# Side-chain swaps in a nanobody against an HTH MarR-type domain-containing protein

Target, an HTH MarR-type domain-containing protein: MKKRESLVLDEKDDEAVHIFTELGMPKNMAKTLLYLSQVPECKSVDIEQCANMRQPEVSNTINELRKRGWIQKRDLKKKGKGRPVHIYKPTTNLSEILKTFEQEKLKEFEIVKKDISNLKNIIESR

Starting nanobody: QVQLQESGGGLVQAGGSLRLSCAASGSTSRIFAYGWYRQAPGKEREFVAGIWFTGGTNYADSVKGRFTISRDNDTVYLQMNSLKPEDTAVYYCAASTSIFGGGADSADYWGQGTQVTVSS

A model of the two together, with the target as the first chain:
């Protein structure tokens, strides 16, 4: 098993995080997605340690990723410890997430092109 | 500019169903995602369901399997089945014109809200 339990993001992961950030993805979201793509499931403390994030940042990032439909949560039903344990896993693989993100960026670009065209029309009509 | 108008709220008994509608108008081609949020008295507003322009959907855990979000052009629906008293809240339609928002609320436009009351 071994590379999954205490995996720290490596240099290729850091490069991917940088590119995602350049494309507008929040850094913590990119770090979390890269980590989650390399483990079958995890707890919030695993993200805190392996993606080098503080718990408030982990909590916020998890909430946003869940709203995006990119990660899912399940609770362990055993109540021997008195409080539920939240387990997180991706809803799909990183390749599918990247495909969705690509579609979003292309739509964003089309809007920019339309905005410039509209500005040209306004300016030329004067 | 995007305007959102909710309708379909009301009073219903536990176990019943309601269908909320949200009519969007204005620069709707700029919308990346629609969502439903709700706020009960004395509580923070919470995410209920979202639908992206690609057709992808997702739900808060508390409503999965009971609520369904859908979209037909510029009208967004929330079908609410098996309603519980805990679902009582003002429901807001929301829209985002950016891929990622700048905070806890990622929506840029909000409707006025429609009251849903589920009696026990």
């Amino acid at each position: 098993m071994k590379k999954r339990e205490s995996l720290v993001l490596d240099e290729k992961d850091d490069e991917a995080v940088h590119i995602f950030t350049e494309l507008g993805m929040p850094k913590n979201m990119a770090k979390t997605l890269l980590y989650l793509s390399q483990v079958p499931e995890c707890k919030s403390v695993d993200i805190e340690q392996c993606a080098n994030m503080r718990q408030p940042e982990v909590s916020n990032t998890i909430n946003e990723l869940r709203k995006r439909g990119w990660i899912q949560k399940r609770d362990l039903k055993k109540k021997g410890k008195g409080r539920p344990v939240h387990i997180y896993k991706p809803t799909t693989n990183l390749s599918e997430i990247l495909k969705t993100f690509e579609q979003e960026k292309l739509k964003e670009f089309e809007i920019v092109k339309k905005d410039i065209s509209n500005l040209k029309n306004i300016i030329e009509s004067r | 500019q995007v305007q959102l108008q909710e309708s379909g709220g009301g009073l219903v008994q536990a176990g019943g169903s309601l269908r909320l509608s949200c009519a969007a108008s204005g620069s709707t081609s700029r919308i990346f995602a629609y969502g439903w949020y709700r706020q009960a008295p004395g509580k923070e507003r919470e995410f209920v369901a979202g639908i992206w322009f690609t057709g992808g959907t997702n739900y808060a855990d508390s409503v999965k399997g009971r609520f369904t979000i859908s979209r037909d052009n510029d009208t967004v629906y929330l079908q609410m089945n098996s309603l519980k008293p805990e679902d009582t809240a003002v429901y807001y339609c929301a829209a985002s014109t950016s891929i990622f928002g700048g905070g806890a609320d990622s929506a840029d436009y909000w409707g006025q809200g429609t009251q849903v009351t589920v009696s026990s």

The site spanned the target's basic R66–R68 stretch, a nonpolar patch around M25 and F101, and the helix carrying E104, K107 and D115. Numbering is sequential along each chain. All structures and binding effects described here were computed rather than measured.

## F32H and F53E

Our model estimated that F32H with F53E greatly diminished binding. Binder F32 in CDR1 and F53 in CDR2 had both rested against target E104 and K107. The candidate had no reliable pose, so lost aromatic packing was only a possible cause.

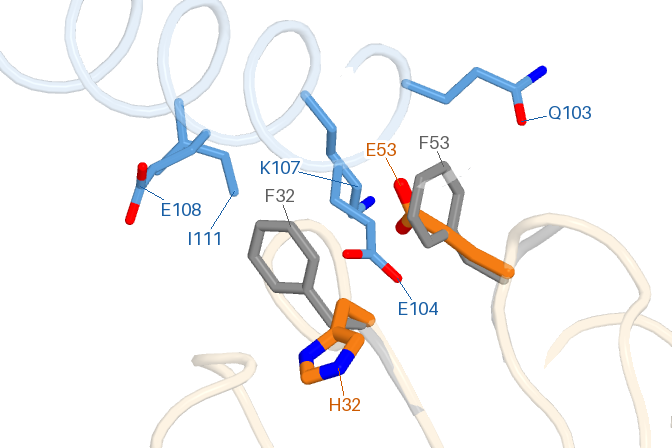
F32H and F53E laid onto the earlier pose near target E104 and K107, with old side chains gray, new ones orange and target residues blue. In every panel, a dashed line is a polar contact in that particular model; the discussion ignores those that don't recur across predictions.

## I99H and G103K

These CDR3 swaps were predicted to leave the nanobody a weaker binder. H99 kept the backbone hydrogen bond to target R68 and added a hydrogen bond to E108, but lost isoleucine's packing against E104 and K105. Binder K103 found no lasting partner. The new polar contact may not have repaid the lost packing.

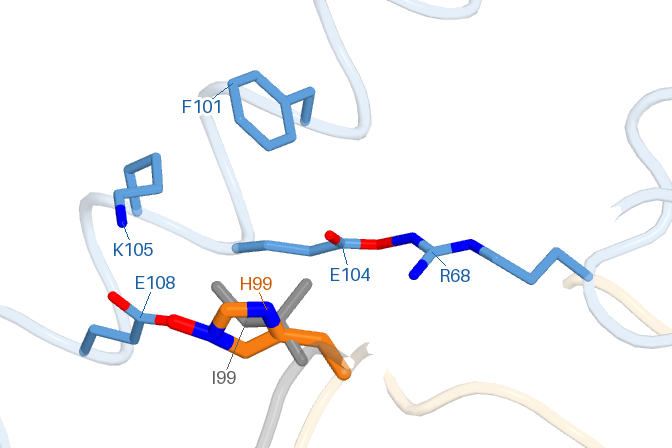
I99H beside target R68, E104, K105 and E108.

## S29R and W52F

Predicted binding for the S29R/W52F candidate was stronger than for the running best, and both swaps were carried forward. In CDR1, R29 traded serine's backbone hydrogen bond to target K107 for packing on I111 and a salt bridge with D115, as suits a long, positive side chain. In CDR2, F52 lay against target R68 and W70, where tryptophan had met K67 and R68. Neither swap could be credited alone.

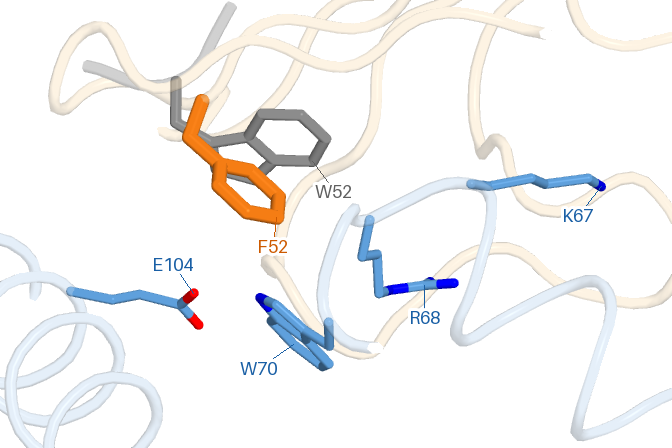
W52F beside target K67, R68 and W70.

## F32L and I99T

Our model estimated that F32L with I99T sharply reduced binding. Binder F32 had lain along the target helix, and I99 against target W70, T100 and F101. Small, polar threonine may have suited that largely aromatic surface poorly, but no dependable pose emerged.

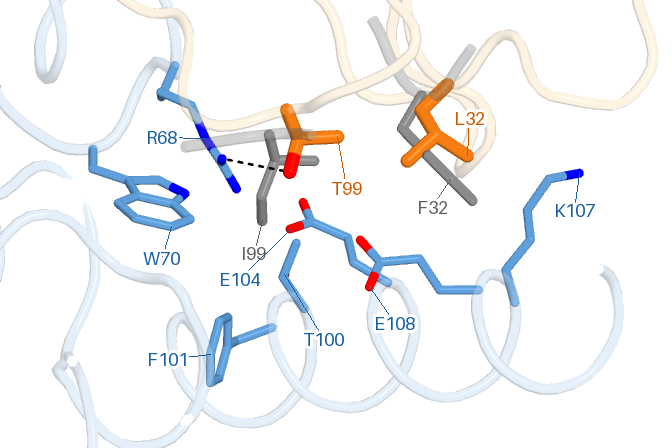
I99T and F32L near target W70, F101, E104 and K107.

## R29L and S98R

This pair was predicted to leave a far weaker binder. L29 gave up the salt bridge to target D115 and contact with I111, making only a backbone hydrogen bond to K107. In CDR3, R98 lost serine's hydrogen bond to target E104 without replacing it. The pose shifted, possibly because both polar anchors were gone.

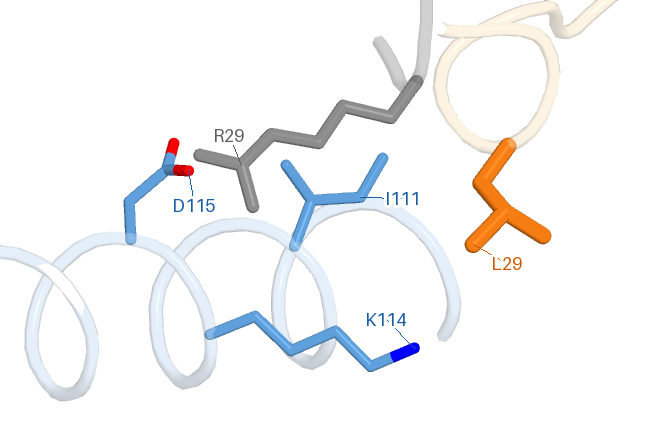
R29L beside target I111, K114 and D115.

## R30H and I99F

Computed binding for the R30H/I99F candidate fell far below the running best, with no trustworthy pose. Histidine, shorter and mostly neutral, was unlikely to preserve binder R30's salt bridge to target D115. Phenylalanine may also have been too bulky beside target W70 and F101.

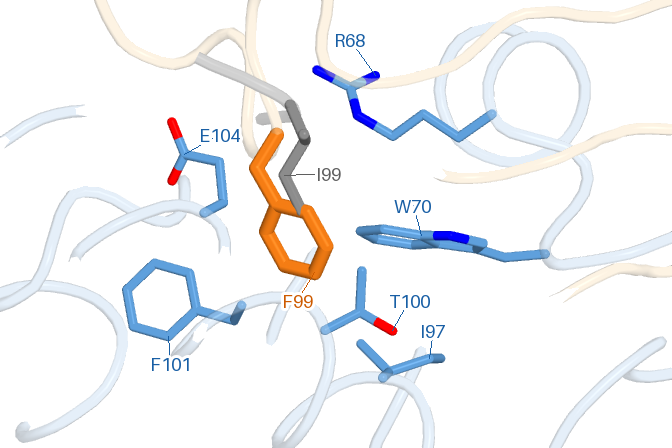
I99F among target W70, T100 and F101.

## S96F

Our model estimated that S96F boosted binding, and it joined the running best. Serine at this CDR3 position had made no stable target contact, and phenylalanine only grazed K67. The pose shifted, however: framework Y37 gained a hydrogen bond to the target K67 backbone, and framework E44 formed salt bridges with target R66 and K73. The benefit was probably indirect, and came despite binder F52 leaving target R68 and W70.

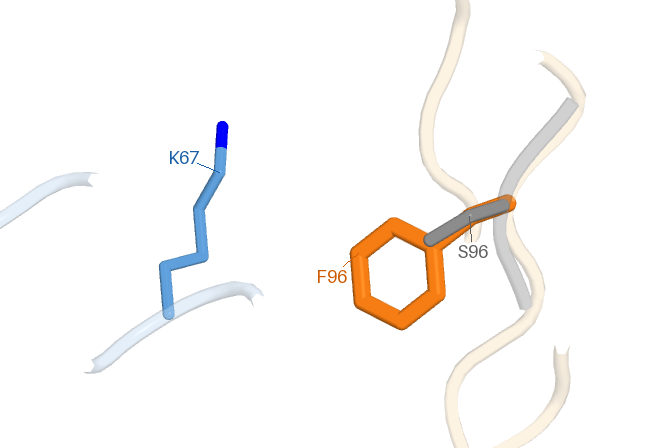
S96F near target K67, with the old binder laid onto the new pose.

## F32M and F52N

Together, F32M and F52N were predicted to leave a weaker binder. M32 preserved packing against target E104 and K107. Binder F52 now rested on target E96 and T100, whereas asparagine merely brushed T100, suggesting that the missing ring contributed to the decline.

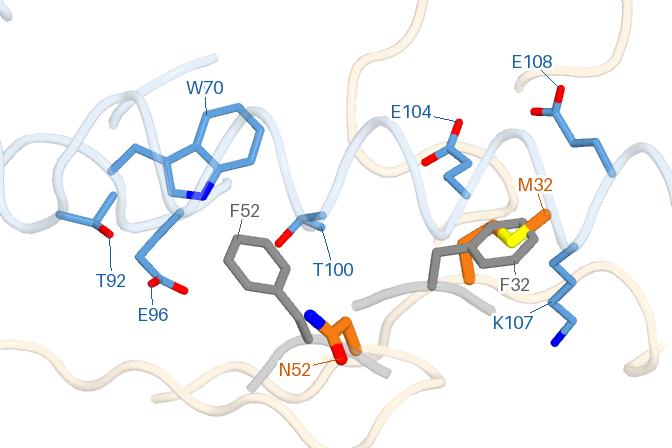
F32M and F52N near target E96, T100, E104 and K107.

## Y59P and F100D

Predicted binding for the Y59P/F100D candidate was much weaker than for the running best. Binder F100 in CDR3 had occupied a hydrophobic patch including target L23, M25, I97 and F101. Aspartate, which is costly to bury, instead paired with target R68 in a different pose. In CDR2, proline removed Y59's faint contacts and may have strained the backbone.

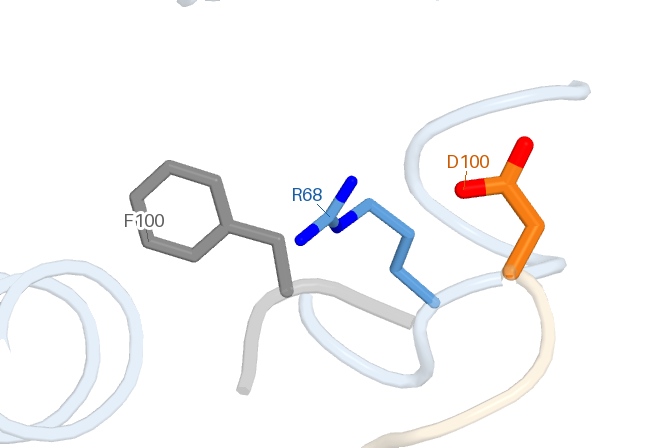
F100D near target R68, with the old binder laid onto the new pose.

## F32N and I99L

Our model estimated that F32N with I99L strengthened binding, and both were kept. N32 hydrogen-bonded to target E104 and K107, where phenylalanine had only packed; an amide can both donate and accept such bonds. L99 retained isoleucine's contacts and added target F101, while binder I31 gained a backbone hydrogen bond to target K107. Either swap, or both, could have supplied the gain.

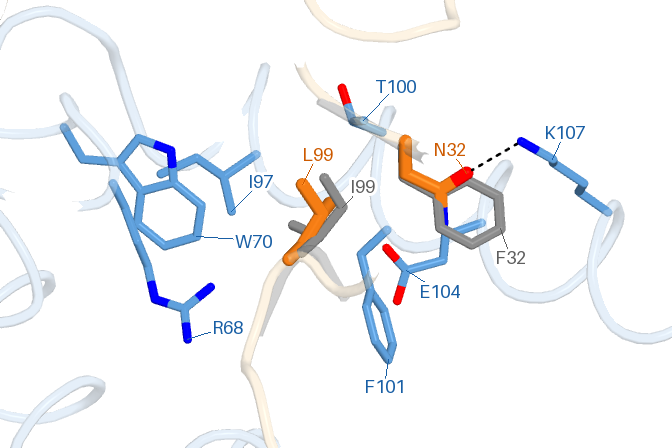
I99L and F32N among target W70, F101, E104 and K107.

## F53E and G101P

These swaps were predicted to leave a much weaker binder, and no pose could be assigned with confidence. Binder F53 had covered target T100, Q103, E104 and K107, where glutamate risked repulsion from E104. Replacing flexible G101 with proline may also have distorted CDR3.

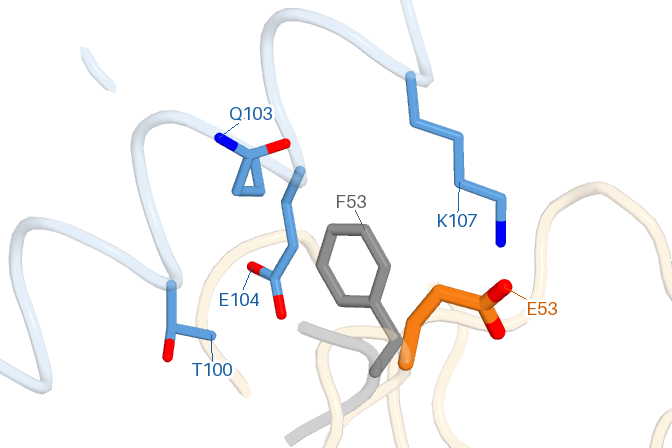
F53E beside target T100, Q103, E104 and K107.

## F52H

Modelled binding for the F52H candidate dropped far below the running best. Histidine kept contact with target T100 and hydrogen-bonded to E104, but left E96. Elsewhere, binder E44 lost its salt bridges to target R66 and K73, which may have outweighed the new hydrogen bonds.

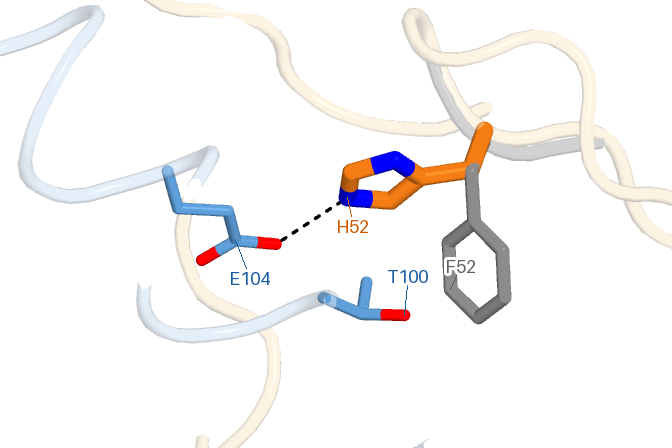
F52H near target T100 and E104, with the old binder laid onto the new pose.

## R29L

Our model estimated that R29L alone diminished binding. Leucine kept the backbone hydrogen bond to target K107 and leaned against I111, but could not pair with D115. Nonpolar contact apparently did not replace the salt bridge.

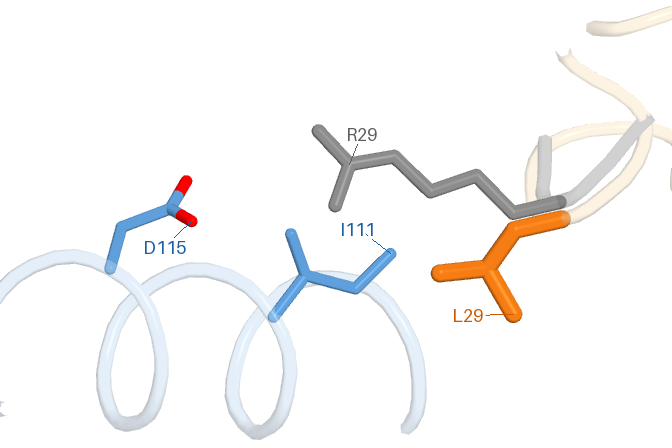
R29L beside target I111 and D115.

## L99Y

L99Y was predicted to leave the nanobody a weaker binder. Tyrosine added a hydrogen bond to the target R68 backbone but lost leucine's packing against F101 and E104. Binder F52 and F53 also lost contacts, suggesting that the larger side chain disturbed the surrounding fit.

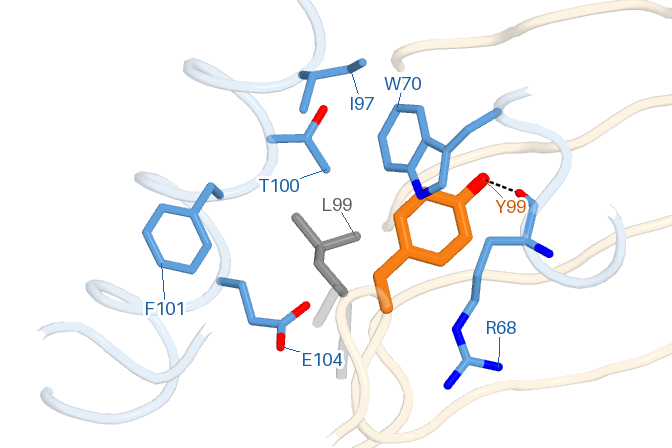
L99Y among target R68, W70, F101 and E104.

## R29K and N58S

Predicted binding for the R29K/N58S candidate was far weaker than for the running best. Lysine kept the positive charge yet lost the salt bridge to target D115, perhaps for lack of reach. In CDR2, S58 stayed against target T91 and T92 but lacked asparagine's hydrogen bonds to T91 and the G69 backbone. Binder D108 also lost its salt bridge to target K67.

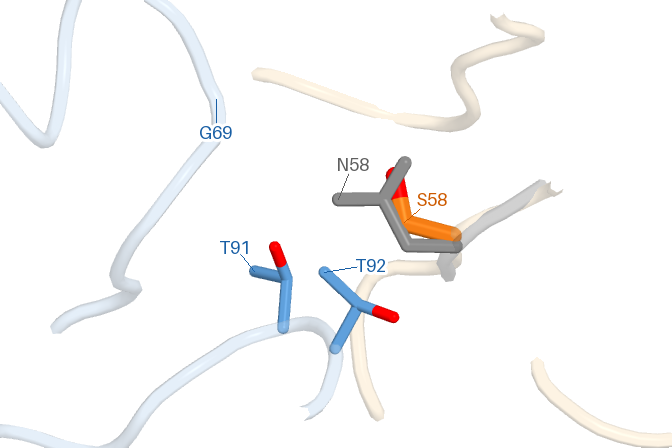
N58S beside target G69, T91 and T92.

## S29R, F32N, W52F, S96F and I99L combined

The overall best design carried these five swaps. It had a confidently modelled interface and was predicted to bind far better than the starting nanobody.

Final sequence: QVQLQESGGGLVQAGGSLRLSCAASGSTRRINAYGWYRQAPGKEREFVAGIFFTGGTNYADSVKGRFTISRDNDTVYLQMNSLKPEDTAVYYCAAFTSLFGGGADSADYWGQGTQVTVSS

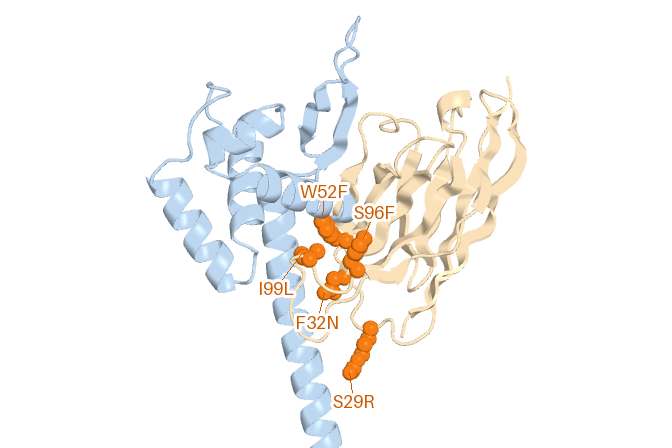
The final complex, with the target pale blue, the binder pale orange and side chains that differ from the start as orange spheres.

Along the target helix, the predictions favored arginine at binder position 29 to reach D115, and phenylalanines at 52 and 53 for packing. They also favored asparagine at 32, bonding to target E104 and K107, in combination with aliphatic leucine at 99 against W70 and F101. Binder F100 covered the nonpolar patch, and N58 supplied hydrogen bonds to target G69 and T91. Phenylalanine at 96 accompanied a pose in which acidic binder residues E44 and D108 met target R66, K73 and K67.

Single swaps argued against leucine at 29, histidine at 52 and tyrosine at 99. Less directly, paired swaps suggested avoiding acids at 53 or 100, other rings or polar side chains at 99, and shorter substitutes for R29, R30 or N58. An added hydrogen bond was no assurance of better predicted binding when packing or salt bridges were lost alongside it.